Q: An arginine on a helix of the target, an ABM domain-containing protein, meets both the backbone and an acidic side chain of a nanobody's CDR2 loop. These are the partners.

Target: MPDHPIVNISVITPKPECFAEFMNLQLAQHHALRGKVDGLVGGRLFRSREDRDVVLVTMFESEDAALRFSRDERFTSHLARVRPLLERAVPGAYDVAYEVGSL

Starting nanobody: QVQLVESGGGLVQPGGSLRLSCVASGFTTLQFIQQTFGWFRQAPGKEREGLSRITNPLLDDTSYSDSVKGRFTISRDNAKNTVYLQMNSLKPEDTAVYYCARLRNTELELANVDYWGQGTQVTVSS

Predicted complex (target, then binder):
Amino acid sequence: MPDHPIVNISVITPKPECFAEFMNLQLAQHHALRGKVDGLVGGRLFRSREDRDVVLVTMFESEDAALRFSRDERFTSHLARVRPLLERAVPGAYDVAYEVGSL
Amino acid sequence: QVQLVESGGGLVQPGGSLRLSCVASGFTTLQFIQQTFGWFRQAPGKEREGLSRITNPLLDDTSYSDSVKGRFTISRDNAKNTVYLQMNSLKPEDTAVYYCARLRNTELELANVDYWGQGTQVTVSS
């Protein structure tokens, strides 16, 4: 098991008129990459109840794994497609402080 | 510990150019890549004002205040943990202390700054 997994949490706010298109592109990317991202432990995409924001949580086995994916053209090409749809986006790296149950 | 250190200031004639650098330490490569950075300045007797910012890679965007748009260019080199401000067509009113800043979010506002550099003096004088 990795000794120091990295949790990346991105809070993403699509432009109001672009929420559905953003979600469609995110879902297509998820399906295209499922099981094909080296070092990805898991992840979850949350959408706010008012369909305004999404929160993408991913866990990689290491910072190196996260960096490799951040430079992967499958990811950067996806970013180029979604970027015009975004009003705001705030990424960040986190450590797990505690956990309870399964999400 | 996070530190921002500016360099590249100095005395220059009107119409001249300078390139400011801001080396950010205390970040891993991944952490640096995810940050939004900005440049601010403070002229004598004036309030500190935002000039430009460069966002994290999700937005991959730059913005400029009206006073510098077209003359100044913000950029970054992620391999060197460094942010740059290329300043062209300098005017006497550009004379100020220039500060590098890390922004908590993507808005170029004083309230969003959580780390300041110590500043570098730029003087534009004939």

How do they fit together?

A: That arginine is Arg83. The binder's CDR2 also lies against target Leu79, Leu86, Arg88, Ala89 and Pro91. Its CDR1 reaches Glu63 and Leu67 on a target helix, along with strand residues Asn8 and Pro91 through Ala93. All structures and outcomes here are predictions, with no affinity measurements behind them.

Q: The first step puts phenylalanine in place of the binder's Leu59 and glycine in place of Asn105. What happens?

A: Leu59 rests against target Leu86, Arg88 and Ala89, and its backbone hydrogen-bonds to Arg83. Asn105, in CDR3, has no lasting contact. The pair is predicted to be damaging, so the starting design remains the running best. No reliable binding arrangement emerges. A rigid ring may fit poorly where leucine sits, but glycine could also loosen CDR3.

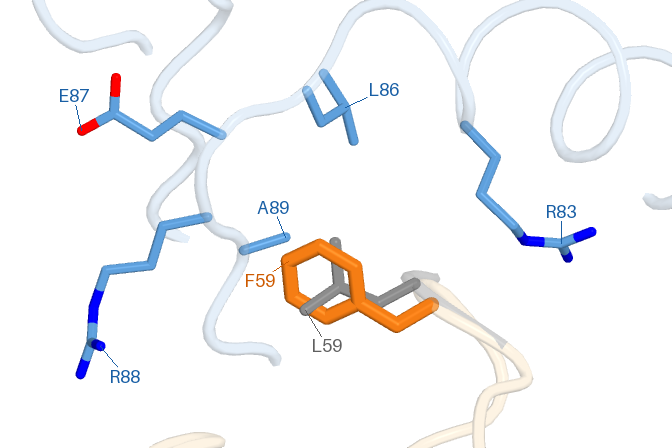
Phenylalanine in place of Leu59 near target Arg83, Leu86, Arg88 and Ala89, with the old side chain gray, the new one orange and target residues blue. These views use one predicted model apiece and draw its polar contacts as dashes; the description keeps to bonds found in a majority of the models.

Q: What about glycine in place of the binder's Asp60?

A: Asp60, in CDR2, lies against target Arg83 and forms a salt bridge with it. The mutation is predicted to destabilize the complex and is dropped. The binder's placement becomes uncertain, plausibly because glycine offers no charge to pair with the arginine.

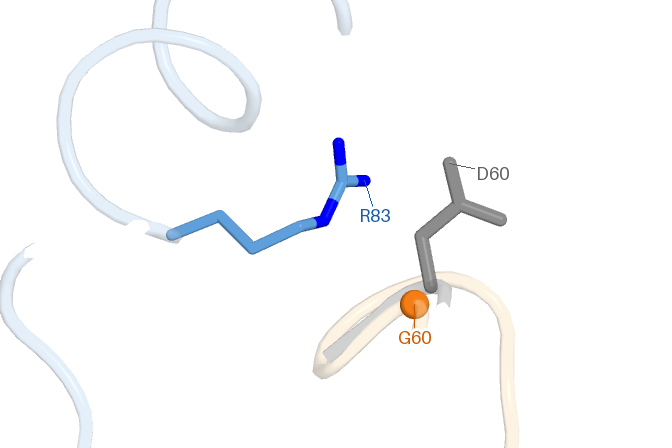
Glycine in place of Asp60, beside target Arg83.

Q: And glutamine in place of binder Leu30, with proline in place of Asn105?

A: Leu30, in CDR1, touches target Glu63 and Leu67, with a backbone hydrogen bond to Glu63, while Asn105 has no regular partner. This combination is predicted to be harmful and is not kept. Its contacts cannot be assigned with confidence. Either a polar group on a greasy patch or a proline constraining CDR3 could be responsible.

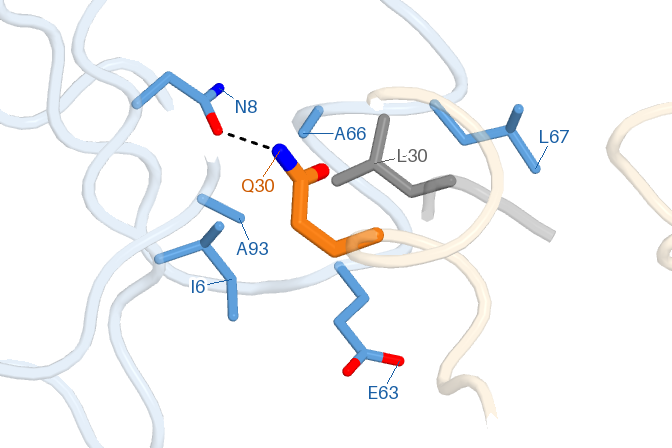
Glutamine in place of Leu30, near target Glu63, Ala66 and Leu67.

Q: How does tyrosine in place of the binder's Thr106 fare?

A: Thr106, in CDR3, only grazes target Arg88 and Ala89. Tyrosine is predicted to be damaging, so threonine stays. The variant has no well-defined position on the target, and perhaps this edge lacks room for a large ring.

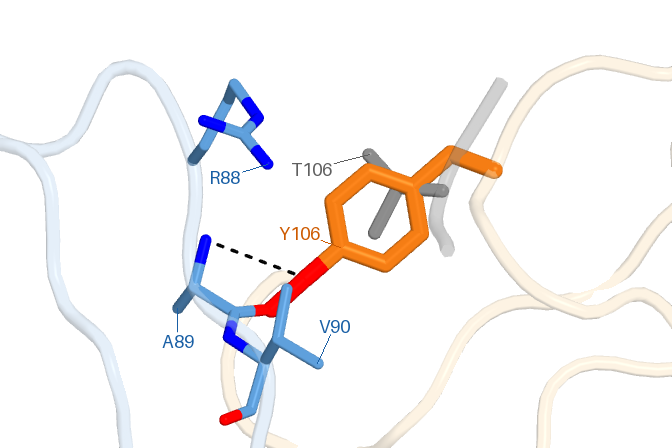
Tyrosine in place of Thr106, by target Arg88, Ala89 and Val90.

Q: Suppose the binder has proline in place of Asp60?

A: The aspartate is the charged partner of target Arg83. Proline is predicted to be harmful and is set aside. No dependable pose results. Proline removes the charge and restricts the backbone, and either might disturb CDR2.

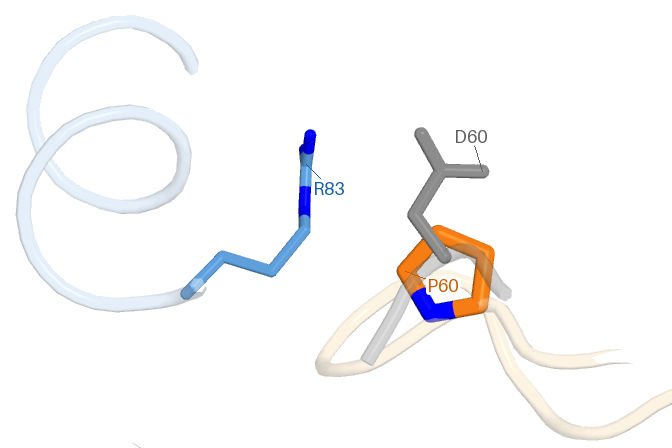
Proline in place of Asp60, beside target Arg83.

Q: What does glutamine in place of that same Asp60 do?

A: It replaces the acid facing target Arg83 with an amide. This is predicted to destabilize the complex, and aspartate is retained. The new contacts are unresolved, but since glutamine can still form hydrogen bonds, polarity alone seems insufficient.

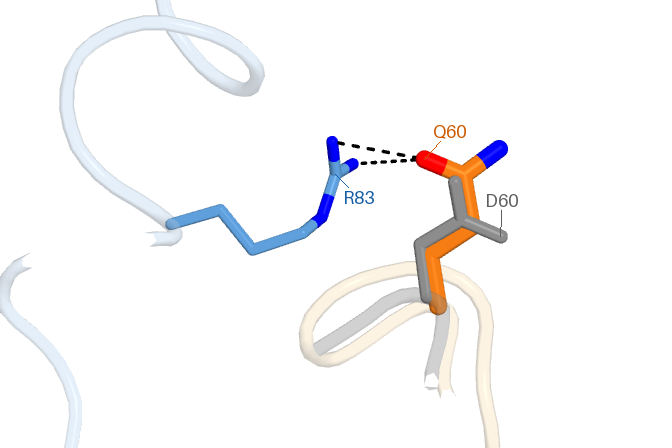
Glutamine in place of Asp60, beside target Arg83.

Q: How about tyrosine in place of binder Leu59?

A: Leucine nestles against target Leu86, Arg88 and Ala89 while its backbone holds Arg83. The mutation is predicted to be damaging and is discarded. The model cannot settle on a binding mode. With no accompanying mutation this time, the result suggests that the spot suits a compact aliphatic side chain better than an aromatic one.

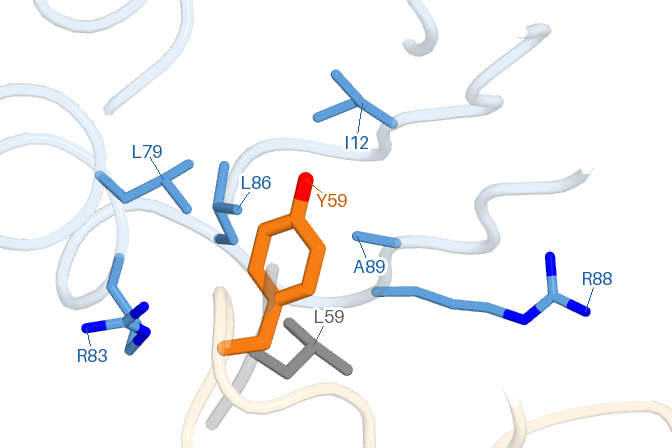
Tyrosine in place of Leu59, laid onto the earlier design's pose near target Arg83, Leu86, Arg88 and Ala89.

Q: What follows from asparagine in place of the binder's Thr36?

A: Thr36, in CDR1, makes no steady contact with the target. Asparagine is predicted to be advantageous, and this design becomes the running best. Asn36 has no steady contact either, so the interface does not explain the gain. An effect on loop shape is possible.

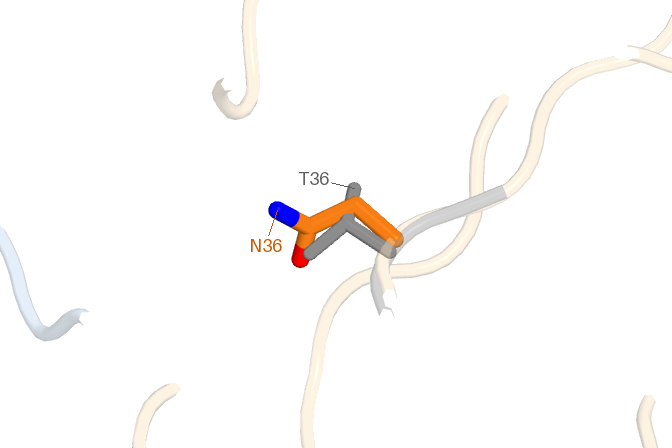
Asparagine in place of Thr36, with no target residue close enough to draw.

Q: With Asn36 carried forward, what about glycine in place of binder Asp60?

A: Asp60 still forms its salt bridge to target Arg83. Glycine is again predicted to be harmful and is dropped. The pose is once more uncertain, suggesting that Asn36 cannot make up for the missing acid.

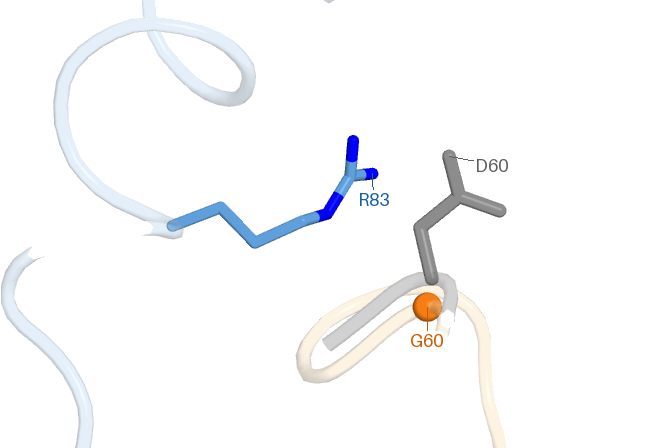
Glycine in place of Asp60, next to target Arg83.

Q: And serine in place of the binder's Thr29?

A: Thr29, in CDR1, leans on target Leu67. Serine is predicted to destabilize the complex, so threonine remains. Ser29 still touches Leu67, but it lacks threonine's methyl group, which probably makes for a snugger fit against the leucine.

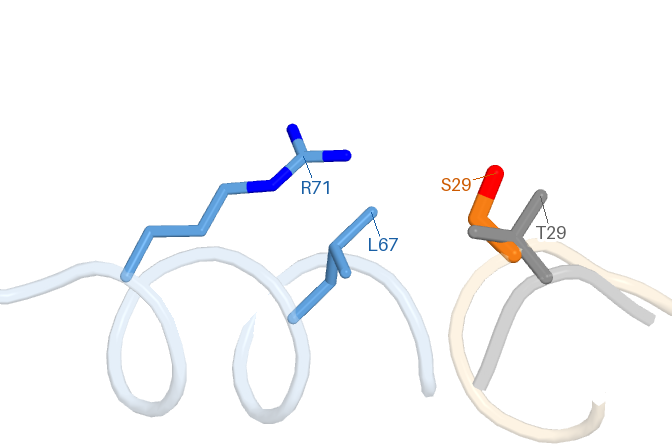
Serine in place of Thr29, near target Leu67 and Arg71.

Q: What comes of aspartate in place of binder Asn56?

A: Asn56, in CDR2, hydrogen-bonds to the backbone of target Ala89 and sits against Pro91. Aspartate is predicted to be severely damaging and is rejected. No trustworthy pose remains. The two side chains are similar in shape, but only asparagine can normally donate a hydrogen bond, so aspartate may leave a negative charge facing a backbone carbonyl.

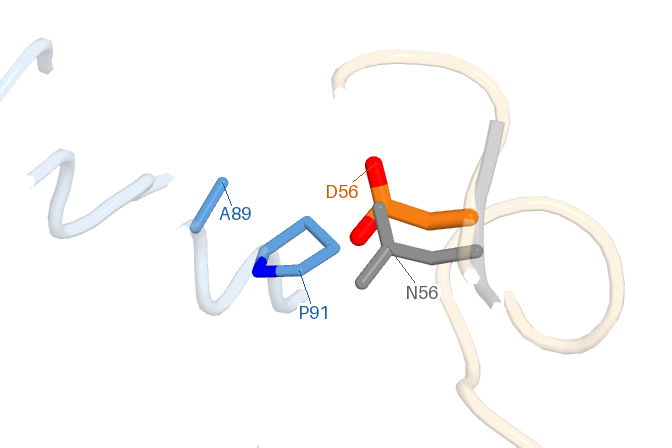
Aspartate in place of Asn56, by target Ala89 and Pro91.

Q: How does serine in place of the binder's Glu109 turn out?

A: Glu109, in CDR3, has no persistent target partner. The mutation is predicted to be harmless but brings no clear gain, and the running best is unchanged. Serine does not engage the target either, which probably explains the indifference.

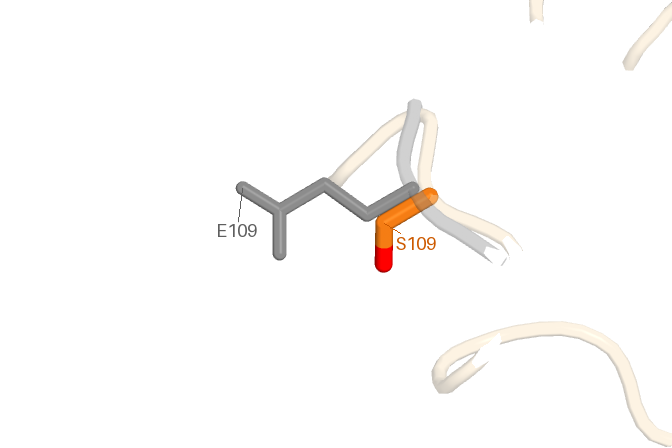
Serine in place of Glu109, with no target residue near enough to show.

Q: What if the binder takes serine in place of Thr29 and threonine in place of Gln31?

A: Thr29 contacts target Leu67, whereas Gln31, also in CDR1, has no consistent contact. Together the mutations are predicted to destabilize the complex greatly, and the pair is dropped. The binder cannot be placed reliably. Serine alone costs less, so Thr31 appears to add to the harm in this setting.

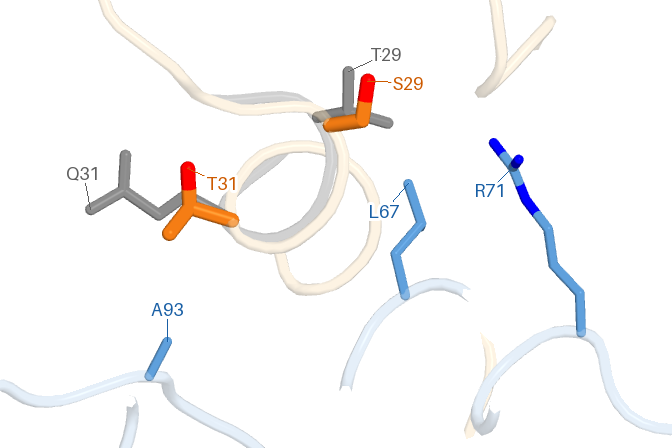
Serine in place of Thr29 and threonine in place of Gln31, with target Leu67, Arg71 and Ala93.

Q: And threonine in place of binder Gln31, with tyrosine in place of Pro57?

A: Gln31 lacks a steady partner, and Pro57, in CDR2, hydrogen-bonds to target Arg83 through its backbone. This step is predicted to be highly advantageous, and both mutations join Asn36 in the running best. Tyr57 keeps the backbone bond and settles against target Phe75 and Pro91. Thr31 just brushes target Glu63 and Ala93, and binder Leu59 loses touch with Arg88. Aromatic rings pack well against phenylalanine and proline, making tyrosine a plausible source of the gain, though the step does not separate the two mutations.

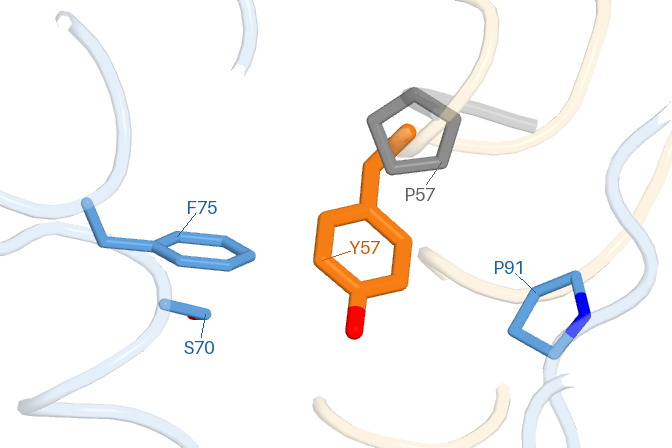
Tyrosine in place of Pro57, near target Ser70, Phe75 and Pro91.

Q: What about tyrosine in place of the binder's Thr28 and leucine in place of Tyr57?

A: Thr28, in CDR1, touches and hydrogen-bonds to target Glu63, while the Tyr57 ring lies against Phe75 and Pro91. The pair is predicted to be very harmful and is not adopted. Tyr28 touches Glu63 without the hydrogen bond, and Leu57 keeps only the backbone bond to Arg83. Elsewhere, binder Thr29 gains a backbone bond to Glu63, Leu30 gains contact with target Leu67 and Ala93, and Leu59 loses target Leu86. The losses apparently outweigh the gains, but neither mutation can be blamed alone.

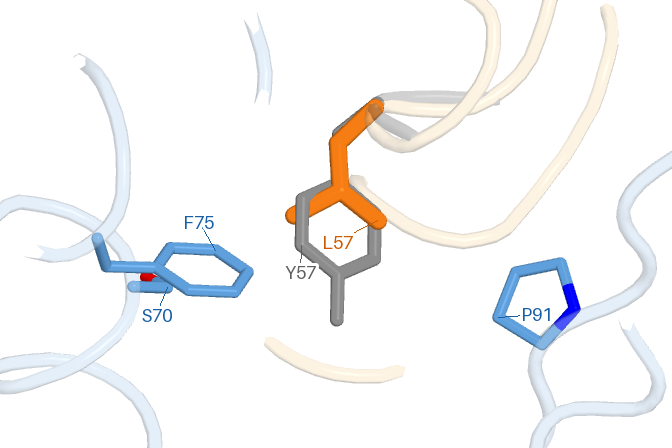
Leucine in place of Tyr57, near target Ser70, Phe75 and Pro91.

Q: How do tyrosine in place of binder Leu30 and glutamine in place of Leu58 fare?

A: In the running best, Leu30 touches target Glu63 and Ala66. Leu58, in CDR2, meets target Leu79, Ala89 and Pro91, with a backbone bond to Arg83. The mutations are predicted to be tolerated, with little net change, and are not carried forward.

Tyr30 keeps leucine's contacts, adds target Ile6, Leu67 and Ala93, and hydrogen-bonds to Asn8. Gln58 gains a hydrogen bond to target Ser10 and gives up Leu79, which binder Tyr57 now touches. The cost of burying polar groups may cancel the added contacts, or one mutation may offset the other.

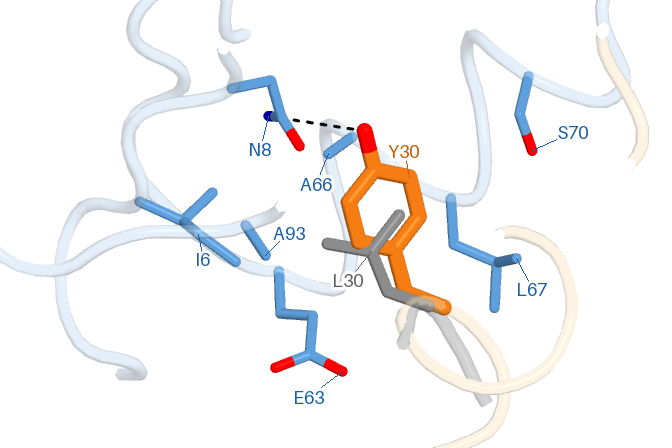
Tyrosine in place of Leu30, among target Ile6, Asn8, Glu63, Ala66, Leu67 and Ala93.

Q: Suppose the binder has glutamine in place of both Leu30 and Ile33?

A: Leu30 rests on target Glu63 and Ala66, and Ile33, also in CDR1, skims Leu67 and Ser70. This is predicted to be strongly damaging and is discarded. Gln30 hydrogen-bonds to the backbone of target Pro91 and Gln33 to Ser70, but binder Thr28 and Thr29 lose their packing against Glu63 and Leu67. The new bonds may come at the price of shifting CDR1 on the helix.

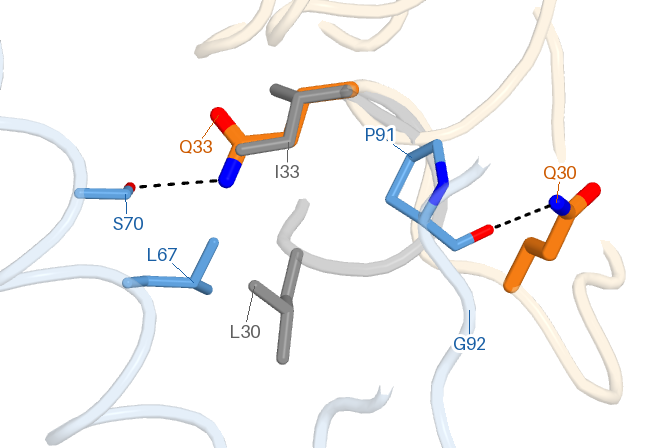
Glutamine in place of Leu30 and Ile33, with the old binder laid onto the new pose near target Leu67, Ser70, Pro91 and Gly92.

Q: What does glutamate in place of the binder's Asp60 do?

A: Aspartate packs against target Arg83 and pairs with its charge. Glutamate is predicted to destabilize the complex, so Asp60 stays. Both the packing and the salt bridge survive, leaving the loss unexplained by contacts. The longer, more flexible side chain may cost more to hold in position.

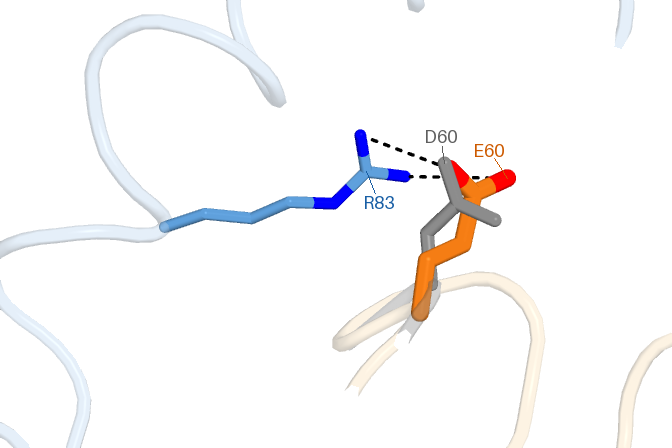
Glutamate in place of Asp60, beside target Arg83.

Q: And isoleucine in place of binder Thr28?

A: Thr28 sits against target Glu63 and hydrogen-bonds to it. Isoleucine is predicted to be harmful and is not kept. It preserves the packing but loses that bond, although binder Thr29 gains a backbone bond to Glu63. A small hydroxyl-bearing side chain seems better suited to this carboxylate.

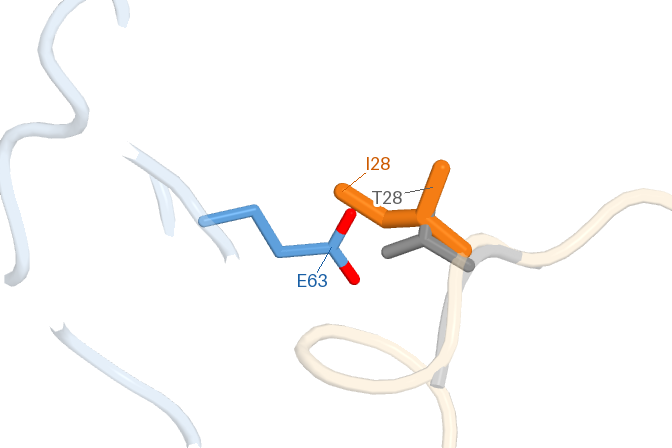
Isoleucine in place of Thr28, beside target Glu63.

Q: Which design comes out best overall?

A: It is the one with threonine in place of Gln31, asparagine in place of Thr36 and tyrosine in place of Pro57. Together these are predicted to stabilize the complex greatly relative to the start, and the interface is modelled with confidence.

Final nanobody: QVQLVESGGGLVQPGGSLRLSCVASGFTTLTFIQQNFGWFRQAPGKEREGLSRITNYLLDDTSYSDSVKGRFTISRDNAKNTVYLQMNSLKPEDTAVYYCARLRNTELELANVDYWGQGTQVTVSS

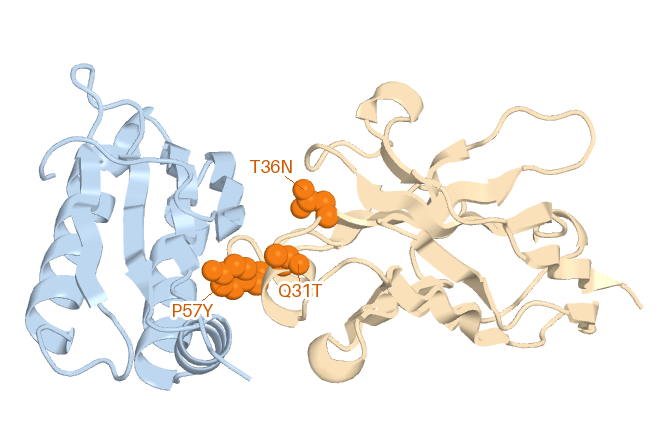
The whole final complex, with the target pale blue, the binder pale orange and the side chains that differ from the start as orange spheres.

Q: So what does this target want from a binder?

A: The predictions favor a CDR2 that holds target Arg83 through the backbone of binder positions 57 to 59 and an aspartate at 60. They favor asparagine at 56 for the backbone of target Ala89, and leucine at 59 against Leu86 and Ala89. Tyrosine at 57 suits target Phe75 and Pro91, though its support comes from paired mutations. In CDR1, the preference is for threonines at 28 and 29, facing target Glu63 and Leu67, and for asparagine at 36, without a direct contact to explain it. Binder Gln34 bonds to the backbone of target Ala93 but is never varied. Leucines serve at 30 and 58, with tyrosine and glutamine tolerated there as a pair.

The predictions argue against an acid at 56, an aromatic ring at 59, tyrosine at 106, the combinations containing glutamine at 30, and replacing Asp60, even with glutamate. Overall, they favor keeping the existing polar pairings and packing intact over trading them for new hydrogen bonds.